# Editing a helical minibinder against a bacterial DUF1905 protein

The target, a bacterial DUF1905 domain-containing protein (possibly one domain of it): MMKTHEFTAELEIVGVNPFVTVPSAILQEIFKAAGKEKSPIPICGAVNDKPYQQNLMFFKGQWRLYVNMKMLKNSPQRIGETLKMTIAYDAEPRLIEQPQPLKEP

The starting 93-residue minibinder: NEEEEEEEEEKEEMEQLKEQMKQILSQMKEIKEKTKDADMKSFAKRVIKFAEKGKKEAEKLNSVDELEEFMAIAELFKELLEDLEYLAEEEKQ

The predicted pose of the binder on its target:
């Protein structure tokens, strides 16, 4: 049972990918739960009460929680909106539910 | 020599990710060609241009020490494809 954190965040964009920034205090709790500070870190939660599964990614000096259109309808057109977010480290296996176009070692 | 074995495994992972990104880019182009919605086609063109830039950046990553950055670029490809697939599915409805 992983602790769920709540926060509000403004939807940002880099290139063509909308994302939110996780507050550093919550990010540190996620690192502790994951046992690492290296991406990818599997997470789950809700965006405006809609459940999601996602990977928390570190790229070009930033930790980013990407918000795709499944998570938030028309997300690239909603930059600047304040979102109600929850996040928890997701320890549950995901391999059975994901298509695997590449063989894994 | 465990360090050499680990390095070879990470190199194989990078090669698998390179192939995955190539397949994803091909799928993005197929979606762009099939859509009849002008706004979606414009978005798909922007996505593909961004992905091709990311692919070129990833091709410069040859060291296993750069695996985390390589994985970050591959994740961007997956997110972008998911958005294009989502829009393509909505177009059918």
């Amino acid at each position: 049972m992983m602790k769920t954190h709540e926060f509000t965040a403004e939807l940002e964009i880099v290139g063509v990918n909308p994302f939110v920034t996780v507050p550093s205090a919550i990010l540190q709790e996620i690192f502790k739960a994951a046992g690492k500070e290296k991406s990818p870190i599997p997470i789950c939660g809700a965006v405006n009460d809609k459940p999601y599964q996602q990977n928390l990614m570190f790229f070009k000096g930033q930790w980013r929680l990407y918000v795709n259109m499944k998570m938030l309808k028309n997300s690239p057109q909603r930059i600047g909106e304040t979102l109600k977010m929850t996040i928890a480290y997701d320890a549950e296996p995901r391999l059975i539910e994901q298509p695997q176009p590449l063989k894994e070692p | 020599n465990e360090e050499e074995e680990e390095e070879e495994e990470e190199k194989e992972e990078m090669e698998q990710l390179k192939e995955q990104m190539k397949q994803i880019l091909s799928q993005m182009k197929e979606i762009k060609e099939k859509t009849k919605d002008a706004d979606m086609k414009s978005f798909a063109k922007r996505v593909i241009k961004f992905a091709e830039k990311g692919k070129k950046e990833a091709e410069k990553l040859n060291s296993v020490d750069e695996l985390e950055e390589f994985m970050a670029i591959a994740e961007l490809f997956k997110e972008l494809l998911e958005d294009l697939e989502y829009l393509a599915e909505e177009e059918k409805q």

The target site was built largely from strands, which carried Asn17, Gln54, Asn55, Met57, Phe59 and Tyr66. Loops contributed Val16, Lys38, Ser39, Pro40, Lys60, Asn68, Met69 and Lys70, and a helix supplied Pro76. The binder faced this surface mainly with helices 2 and 3.

All structures and binding outcomes here came from computational prediction, not from measurement. Each variant was compared with the parent sequence, meaning the best design up to that point.

## 1. V47Y

With V47Y, in helix 2, computed binding went up. The binder's Val47 had only grazed target Val16, whereas Tyr47 rested against it, so the longer side chain probably filled space beside this hydrophobic loop residue. Binder Leu80 and Asp83 lost packing against target Asn17 and Asn68, respectively. The edit entered the parent sequence.

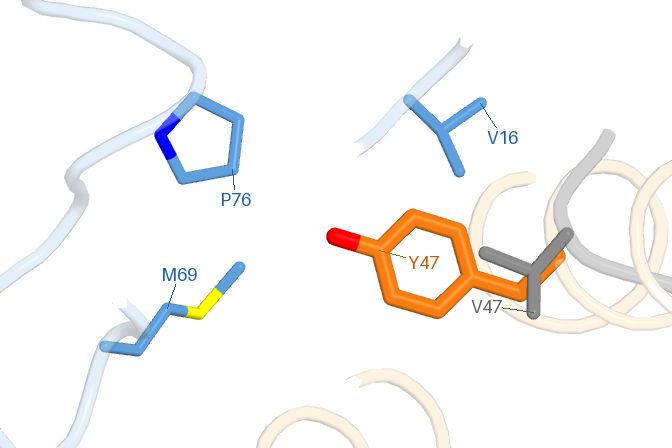
V47Y with target Val16, Met69 and Pro76; in the close-ups, the old side chain is gray, the new one orange and target residues blue. Only one of the repeated predictions is pictured each time, with dashes for its possible hydrogen bonds; the text counts only contacts that most of the models share.

## 2. E9R and R46K

Together, E9R in helix 1 and R46K in helix 2 were predicted to be beneficial. Position 9 made no lasting target contact with either residue. Lys46 settled against target Val16, which Arg46 had merely brushed. Lysine's methylene chain can cover a nonpolar group, but neither edit could be credited separately. Both were kept.

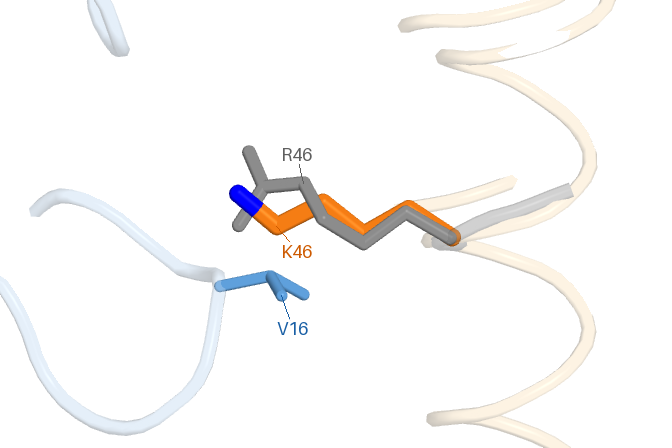
R46K beside target Val16.

## 3. E79R

E79R, in helix 3, was predicted to be advantageous. Glu79 had hydrogen-bonded to target Gln54 and Asn68. Arg79 bonded instead to Asn17 and the Val16 backbone, lay against Asn17 and preserved contact with Tyr66. Binder Glu75 also regained a hydrogen bond to target Asn55. Arginine's reach and donor groups may have suited this polar patch, or removing the negative charge may have helped. The edit was carried forward.

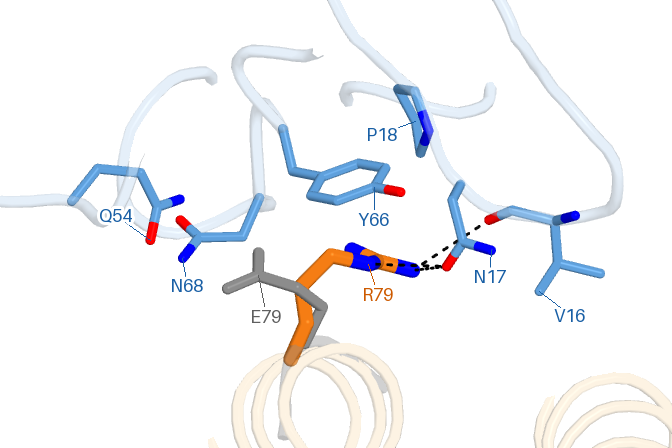
E79R among target Val16, Asn17, Pro18, Gln54, Tyr66 and Asn68.

## 4. E75H

The helix 3 edit E75H was predicted to be neutral. His75 gave up glutamate's hydrogen bond to target Asn55, stayed against Met57 and added contact with Tyr66. Packing by the ring plausibly offset the missing bond. The parent sequence retained Glu75.

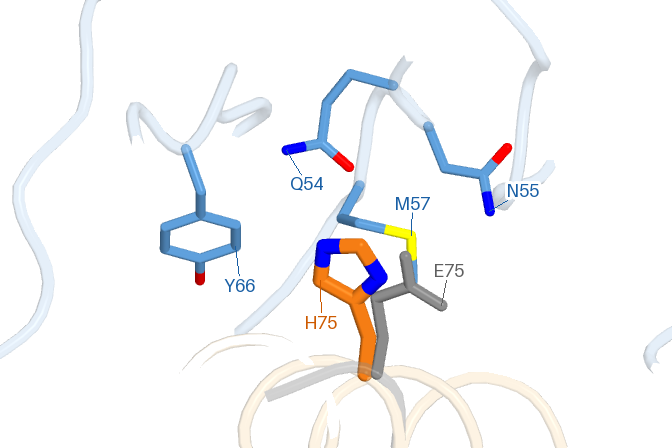
E75H near target Gln54, Asn55, Met57 and Tyr66.

## 5. L67H

Computed binding went down sharply with L67H, in helix 3, and the edit was discarded. Leu67 had no persistent target contact, and His67 only skimmed target Lys38. Farther along the helix, binder Asp83 lost its packing against target Asn68. These small shifts did not explain so large a drop.

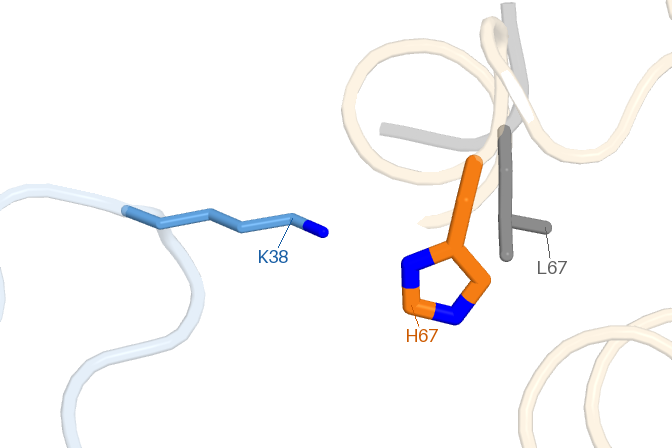
L67H beside target Lys38.

## 6. K46I and D83I

Combining K46I in helix 2 with D83I in helix 3 was predicted to be severely damaging, and the variant could not be placed reliably on the target. Lys46 had covered target Val16, while Asp83 had touched Asn68 and Met69 and hydrogen-bonded to the Met69 backbone. Isoleucine's side chain cannot make that bond, a plausible cost, though either edit could have been responsible. Neither was kept.

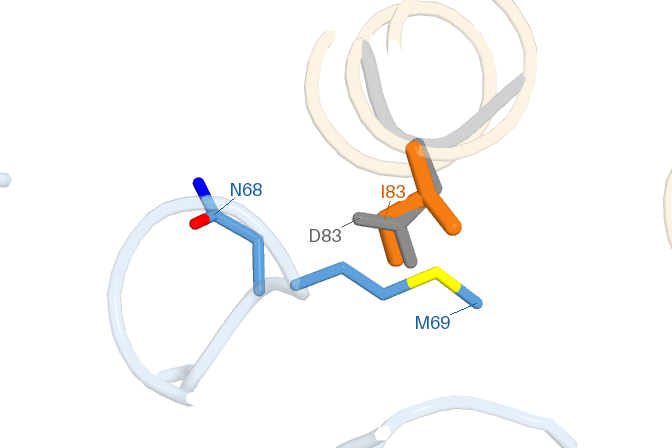
D83I with target Asn68 and Met69, the variant laid onto the earlier design's pose.

## 7. D39K

D39K, in helix 2, was predicted to be tolerated, leaving computed binding about the same. Neither aspartate nor lysine engaged the target consistently, which probably explains why reversing the charge mattered so little. The parent sequence stayed unchanged.

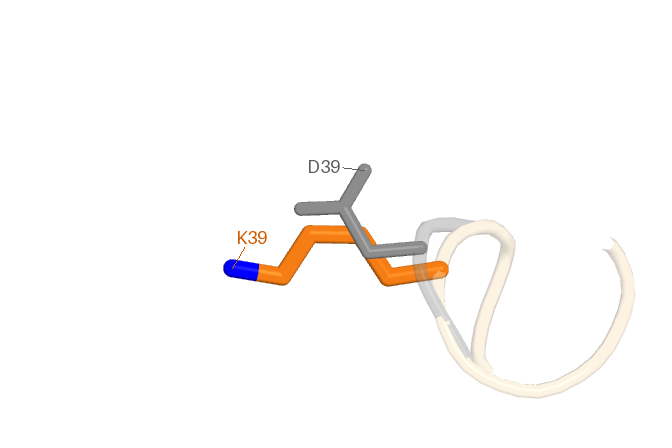
D39K, with no target residue close enough to be drawn.

## 8. L76F

For L76F, in helix 3, the prediction was strongly deleterious. Leu76 had nestled among target Asn17, Phe59 and Tyr66; Phe76 retained only the aromatic partners. Binder Arg79 also lost its hold on Asn17 and the Val16 backbone. The larger, rigid ring apparently fitted this spot poorly and disturbed its neighbor. Leucine stayed.

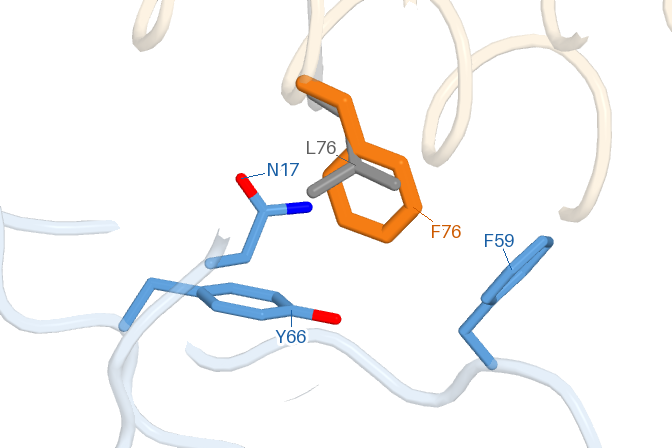
L76F among target Asn17, Phe59 and Tyr66.

## 9. L67H and E75H

Paired in helix 3, L67H and E75H were predicted to be neutral and were not adopted. His67 made no regular target contact, and His75 again traded the bond to target Asn55 for contact with Tyr66 while remaining against Met57. The contacts did not reveal why the penalty of L67H alone had vanished, so a firm requirement for Leu67 could not be inferred.

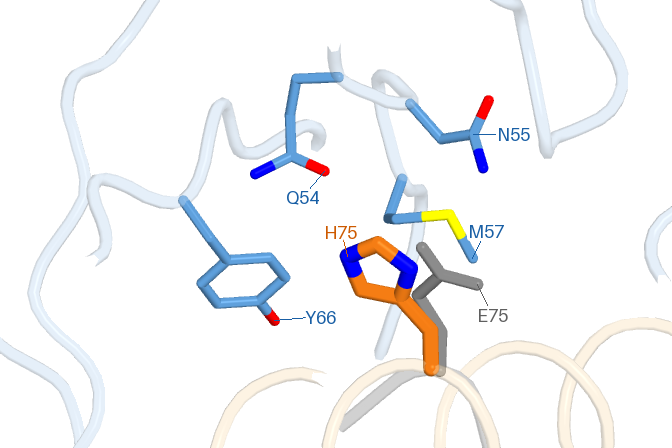
E75H, from the paired variant, with target Gln54, Asn55, Met57 and Tyr66.

## 10. E68P and E82D

With E68P and E82D, both in helix 3, computed binding went down steeply. Glu68 had leaned on target Lys38 and hydrogen-bonded to the side chain and backbone of Ser39, while Glu82 had bonded to Asn68. Neither replacement held a target contact, and binder Leu76 slipped from target Asn17. Proline can distort a helix and aspartate has less reach, so both may have contributed. The pair was dropped.

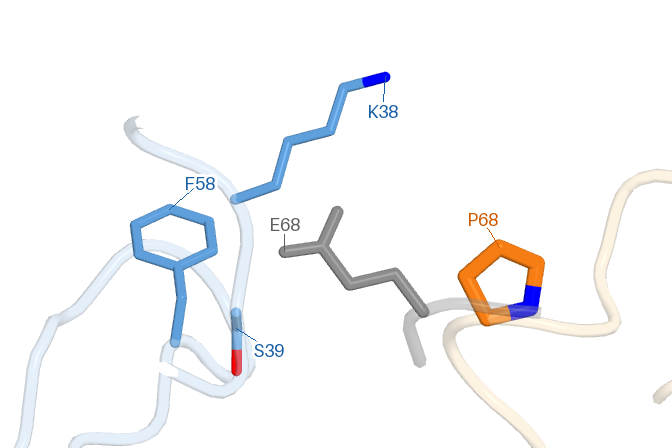
E68P near target Lys38, Ser39 and Phe58.

## 11. A72Y

A72Y, in helix 3, was predicted to be highly damaging and was rejected. Ala72 had set its methyl group against target Phe59, but with tyrosine no dependable binding arrangement emerged. The helix probably passed too close to the target strand to accommodate a large ring.

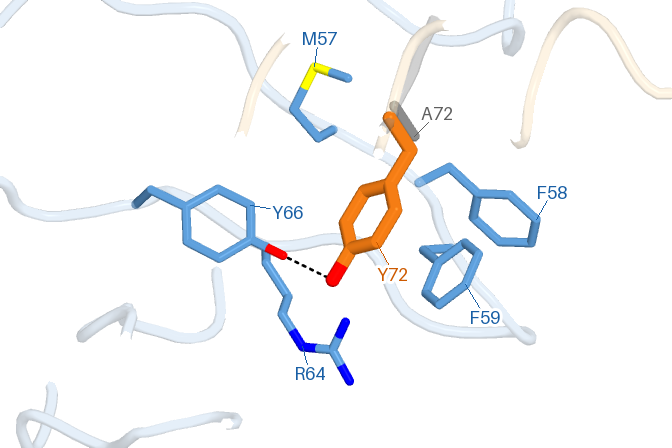
A72Y with target Met57, Phe58, Phe59, Arg64 and Tyr66.

## 12. L76Q and L80K

The helix 3 edits L76Q and L80K were jointly predicted to be very deleterious, and the binder's placement became uncertain. Leu76 had contacted target Asn17, Phe59 and Tyr66, while Leu80 had lightly touched Val16 and Asn17. Burying polar or charged groups here would likely cost favorable interactions with water, although the two effects could not be separated. Both leucines remained.

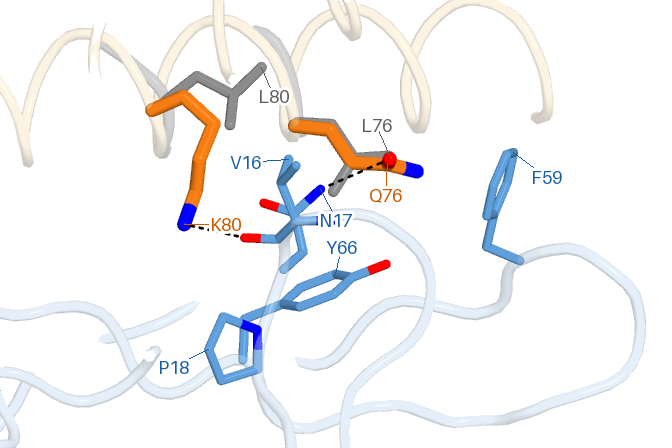
L76Q and L80K among target Val16, Asn17, Pro18, Phe59 and Tyr66.

## 13. F43H

F43H, in helix 2, sent computed binding far down. Phe43 had rested on target Met69 and Pro76, whereas His43 made only glancing contact with Met69. Binder Arg79 also lost its links to target Val16 and Asn17. The smaller, more polar ring seemed a poor cover for this hydrophobic patch, and it was not retained.

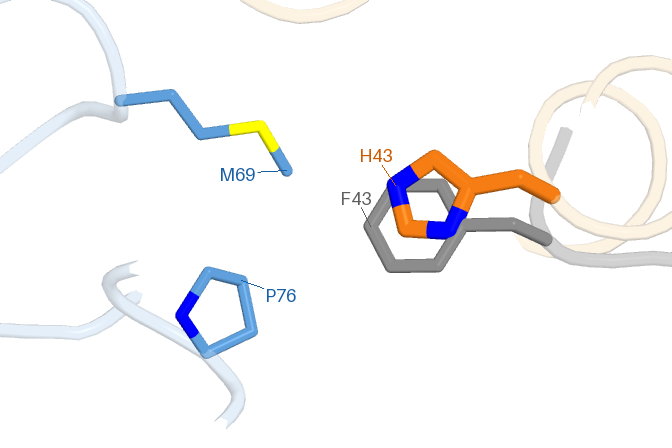
F43H beside target Met69 and Pro76.

## 14. E6Q and Y86V

E6Q in helix 1 with Y86V in helix 3 was predicted to be deleterious, a clear but less severe loss. Position 6 stayed off the target. Val86 kept tyrosine's partners, target Met69 and Lys70, though presumably covering less of them. Binder Arg79 switched from target Val16 and Asn17 to Gln54 and Asn68. Neither edit was isolated, and neither was kept.

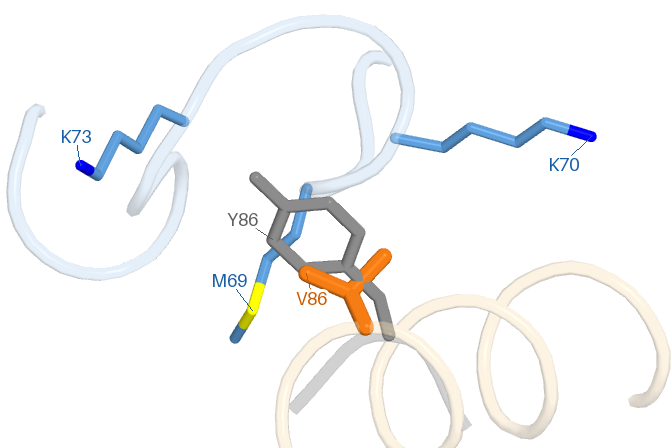
Y86V with target Met69, Lys70 and Lys73.

## 15. R79H

R79H, in helix 3, was predicted to be tolerated, with no clear gain, so arginine stayed. His79 left target Val16 and Asn17, remained against Tyr66, and both touched and hydrogen-bonded to Asn68. Binder Lys46, Glu69 and Asp83 lost packing against target Val16, Phe59 and Asn68, respectively. Arginine's particular bonds therefore looked replaceable, and its earlier advantage may partly have reflected removal of glutamate's charge.

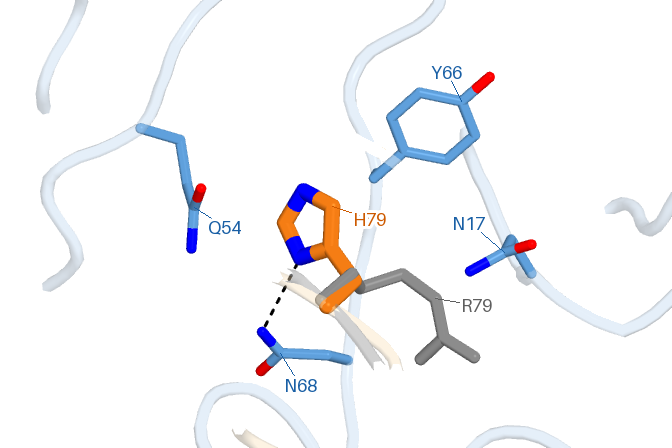
R79H with target Asn17, Gln54, Tyr66 and Asn68, the old binder laid onto the new pose.

## 16. A72P

Computed binding went down heavily with A72P, in helix 3. Alanine had sat against target Phe59, but the proline variant yielded no trustworthy model of the complex. Although fairly small, proline lacks the backbone NH that sustains a helix, and it probably distorted this closely fitted segment. Ala72 was retained.

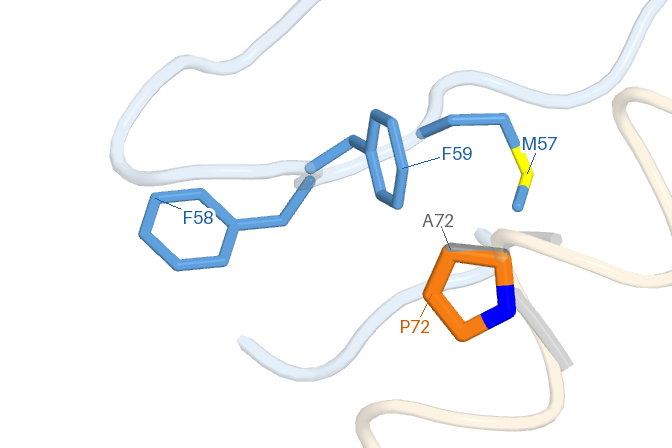
A72P near target Met57, Phe58 and Phe59.

## 17. Q23V and K46Y

Q23V in helix 1 and K46Y in helix 2 were together predicted to be strongly damaging. Position 23 had no sustained target contact before or after, and Tyr46 lay against target Val16 as lysine had. The contacts thus left the loss unexplained, and it could not be assigned to either edit. Both were set aside.

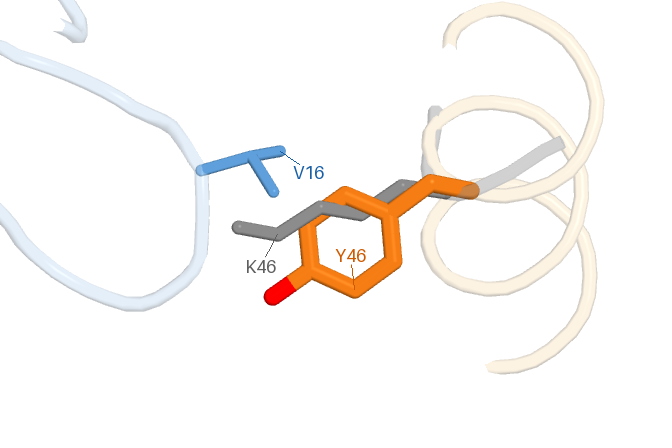
K46Y beside target Val16.

## 18. L87V

L87V, in helix 3, was predicted to be highly deleterious and was not adopted. Val87 still touched target Met69, as leucine had, but binder Arg79 lost its hydrogen bond to the target's Val16 backbone. Valine is shorter and less favorable in helices, so it may have loosened the fit, though the contacts explained little of the drop.

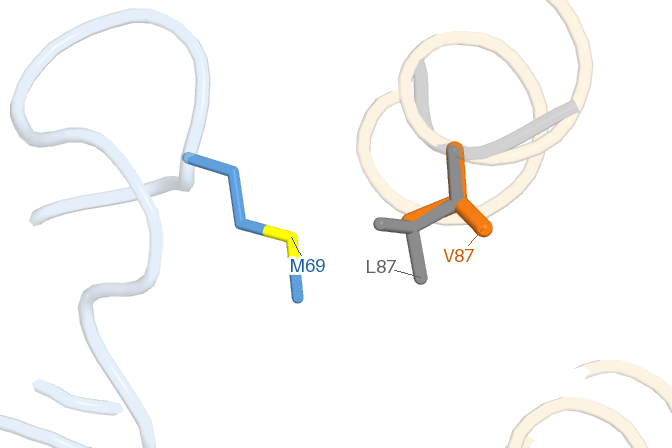
L87V beside target Met69.

## What this target wants from a binder

The best design carried E9R, R46K, V47Y and E79R. Its predicted binding was far better than that of the starting design, and its interface was modelled with confidence.

Final sequence: NEEEEEEEREKEEMEQLKEQMKQILSQMKEIKEKTKDADMKSFAKKYIKFAEKGKKEAEKLNSVDELEEFMAIAELFKRLLEDLEYLAEEEKQ

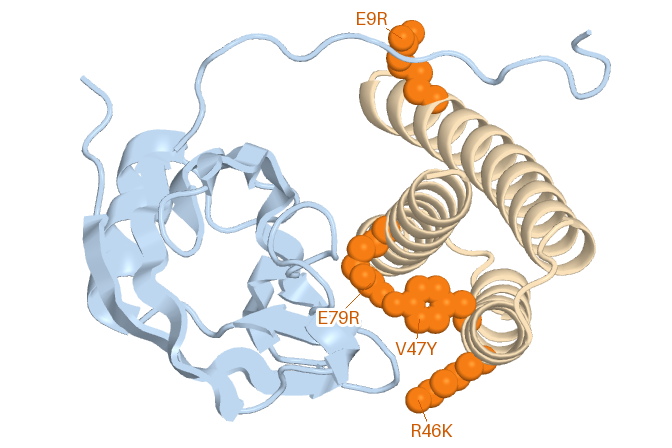
The whole final complex, with the target pale blue, the binder pale orange and side chains that differ from the start as orange spheres.

The predictions favored nonpolar cover over three target patches. Val16 was met by binder Lys46, Tyr47 and Phe50, with tyrosine preferred to valine at 47. Met69 was covered by binder Phe43, Tyr86 and Leu87, where full-sized hydrophobic side chains fared best. Phe59 favored a close fit, with a small, helix-friendly alanine at binder position 72 and leucine at 76, supported by Glu69 and Ile73.

Polar contacts completed the modelled interface: binder Glu57 to target Lys60, Glu68 to Ser39, Glu82 to Asn68, and Asp83 to the Met69 backbone. Their individual worth was not isolated, so preserving them is the cautious choice. Binder position 79 favored arginine over glutamate and accepted histidine, while 75 took glutamate or histidine.

The predictions argued against large rings at binder positions 72 and 76, proline in the contacting stretch of helix 3, polar replacements for the Leu76 and Leu80 pair, and smaller side chains over target Met69. Edits away from the contacts also called for care, since the predicted effect of His67 depended on its accompanying edit.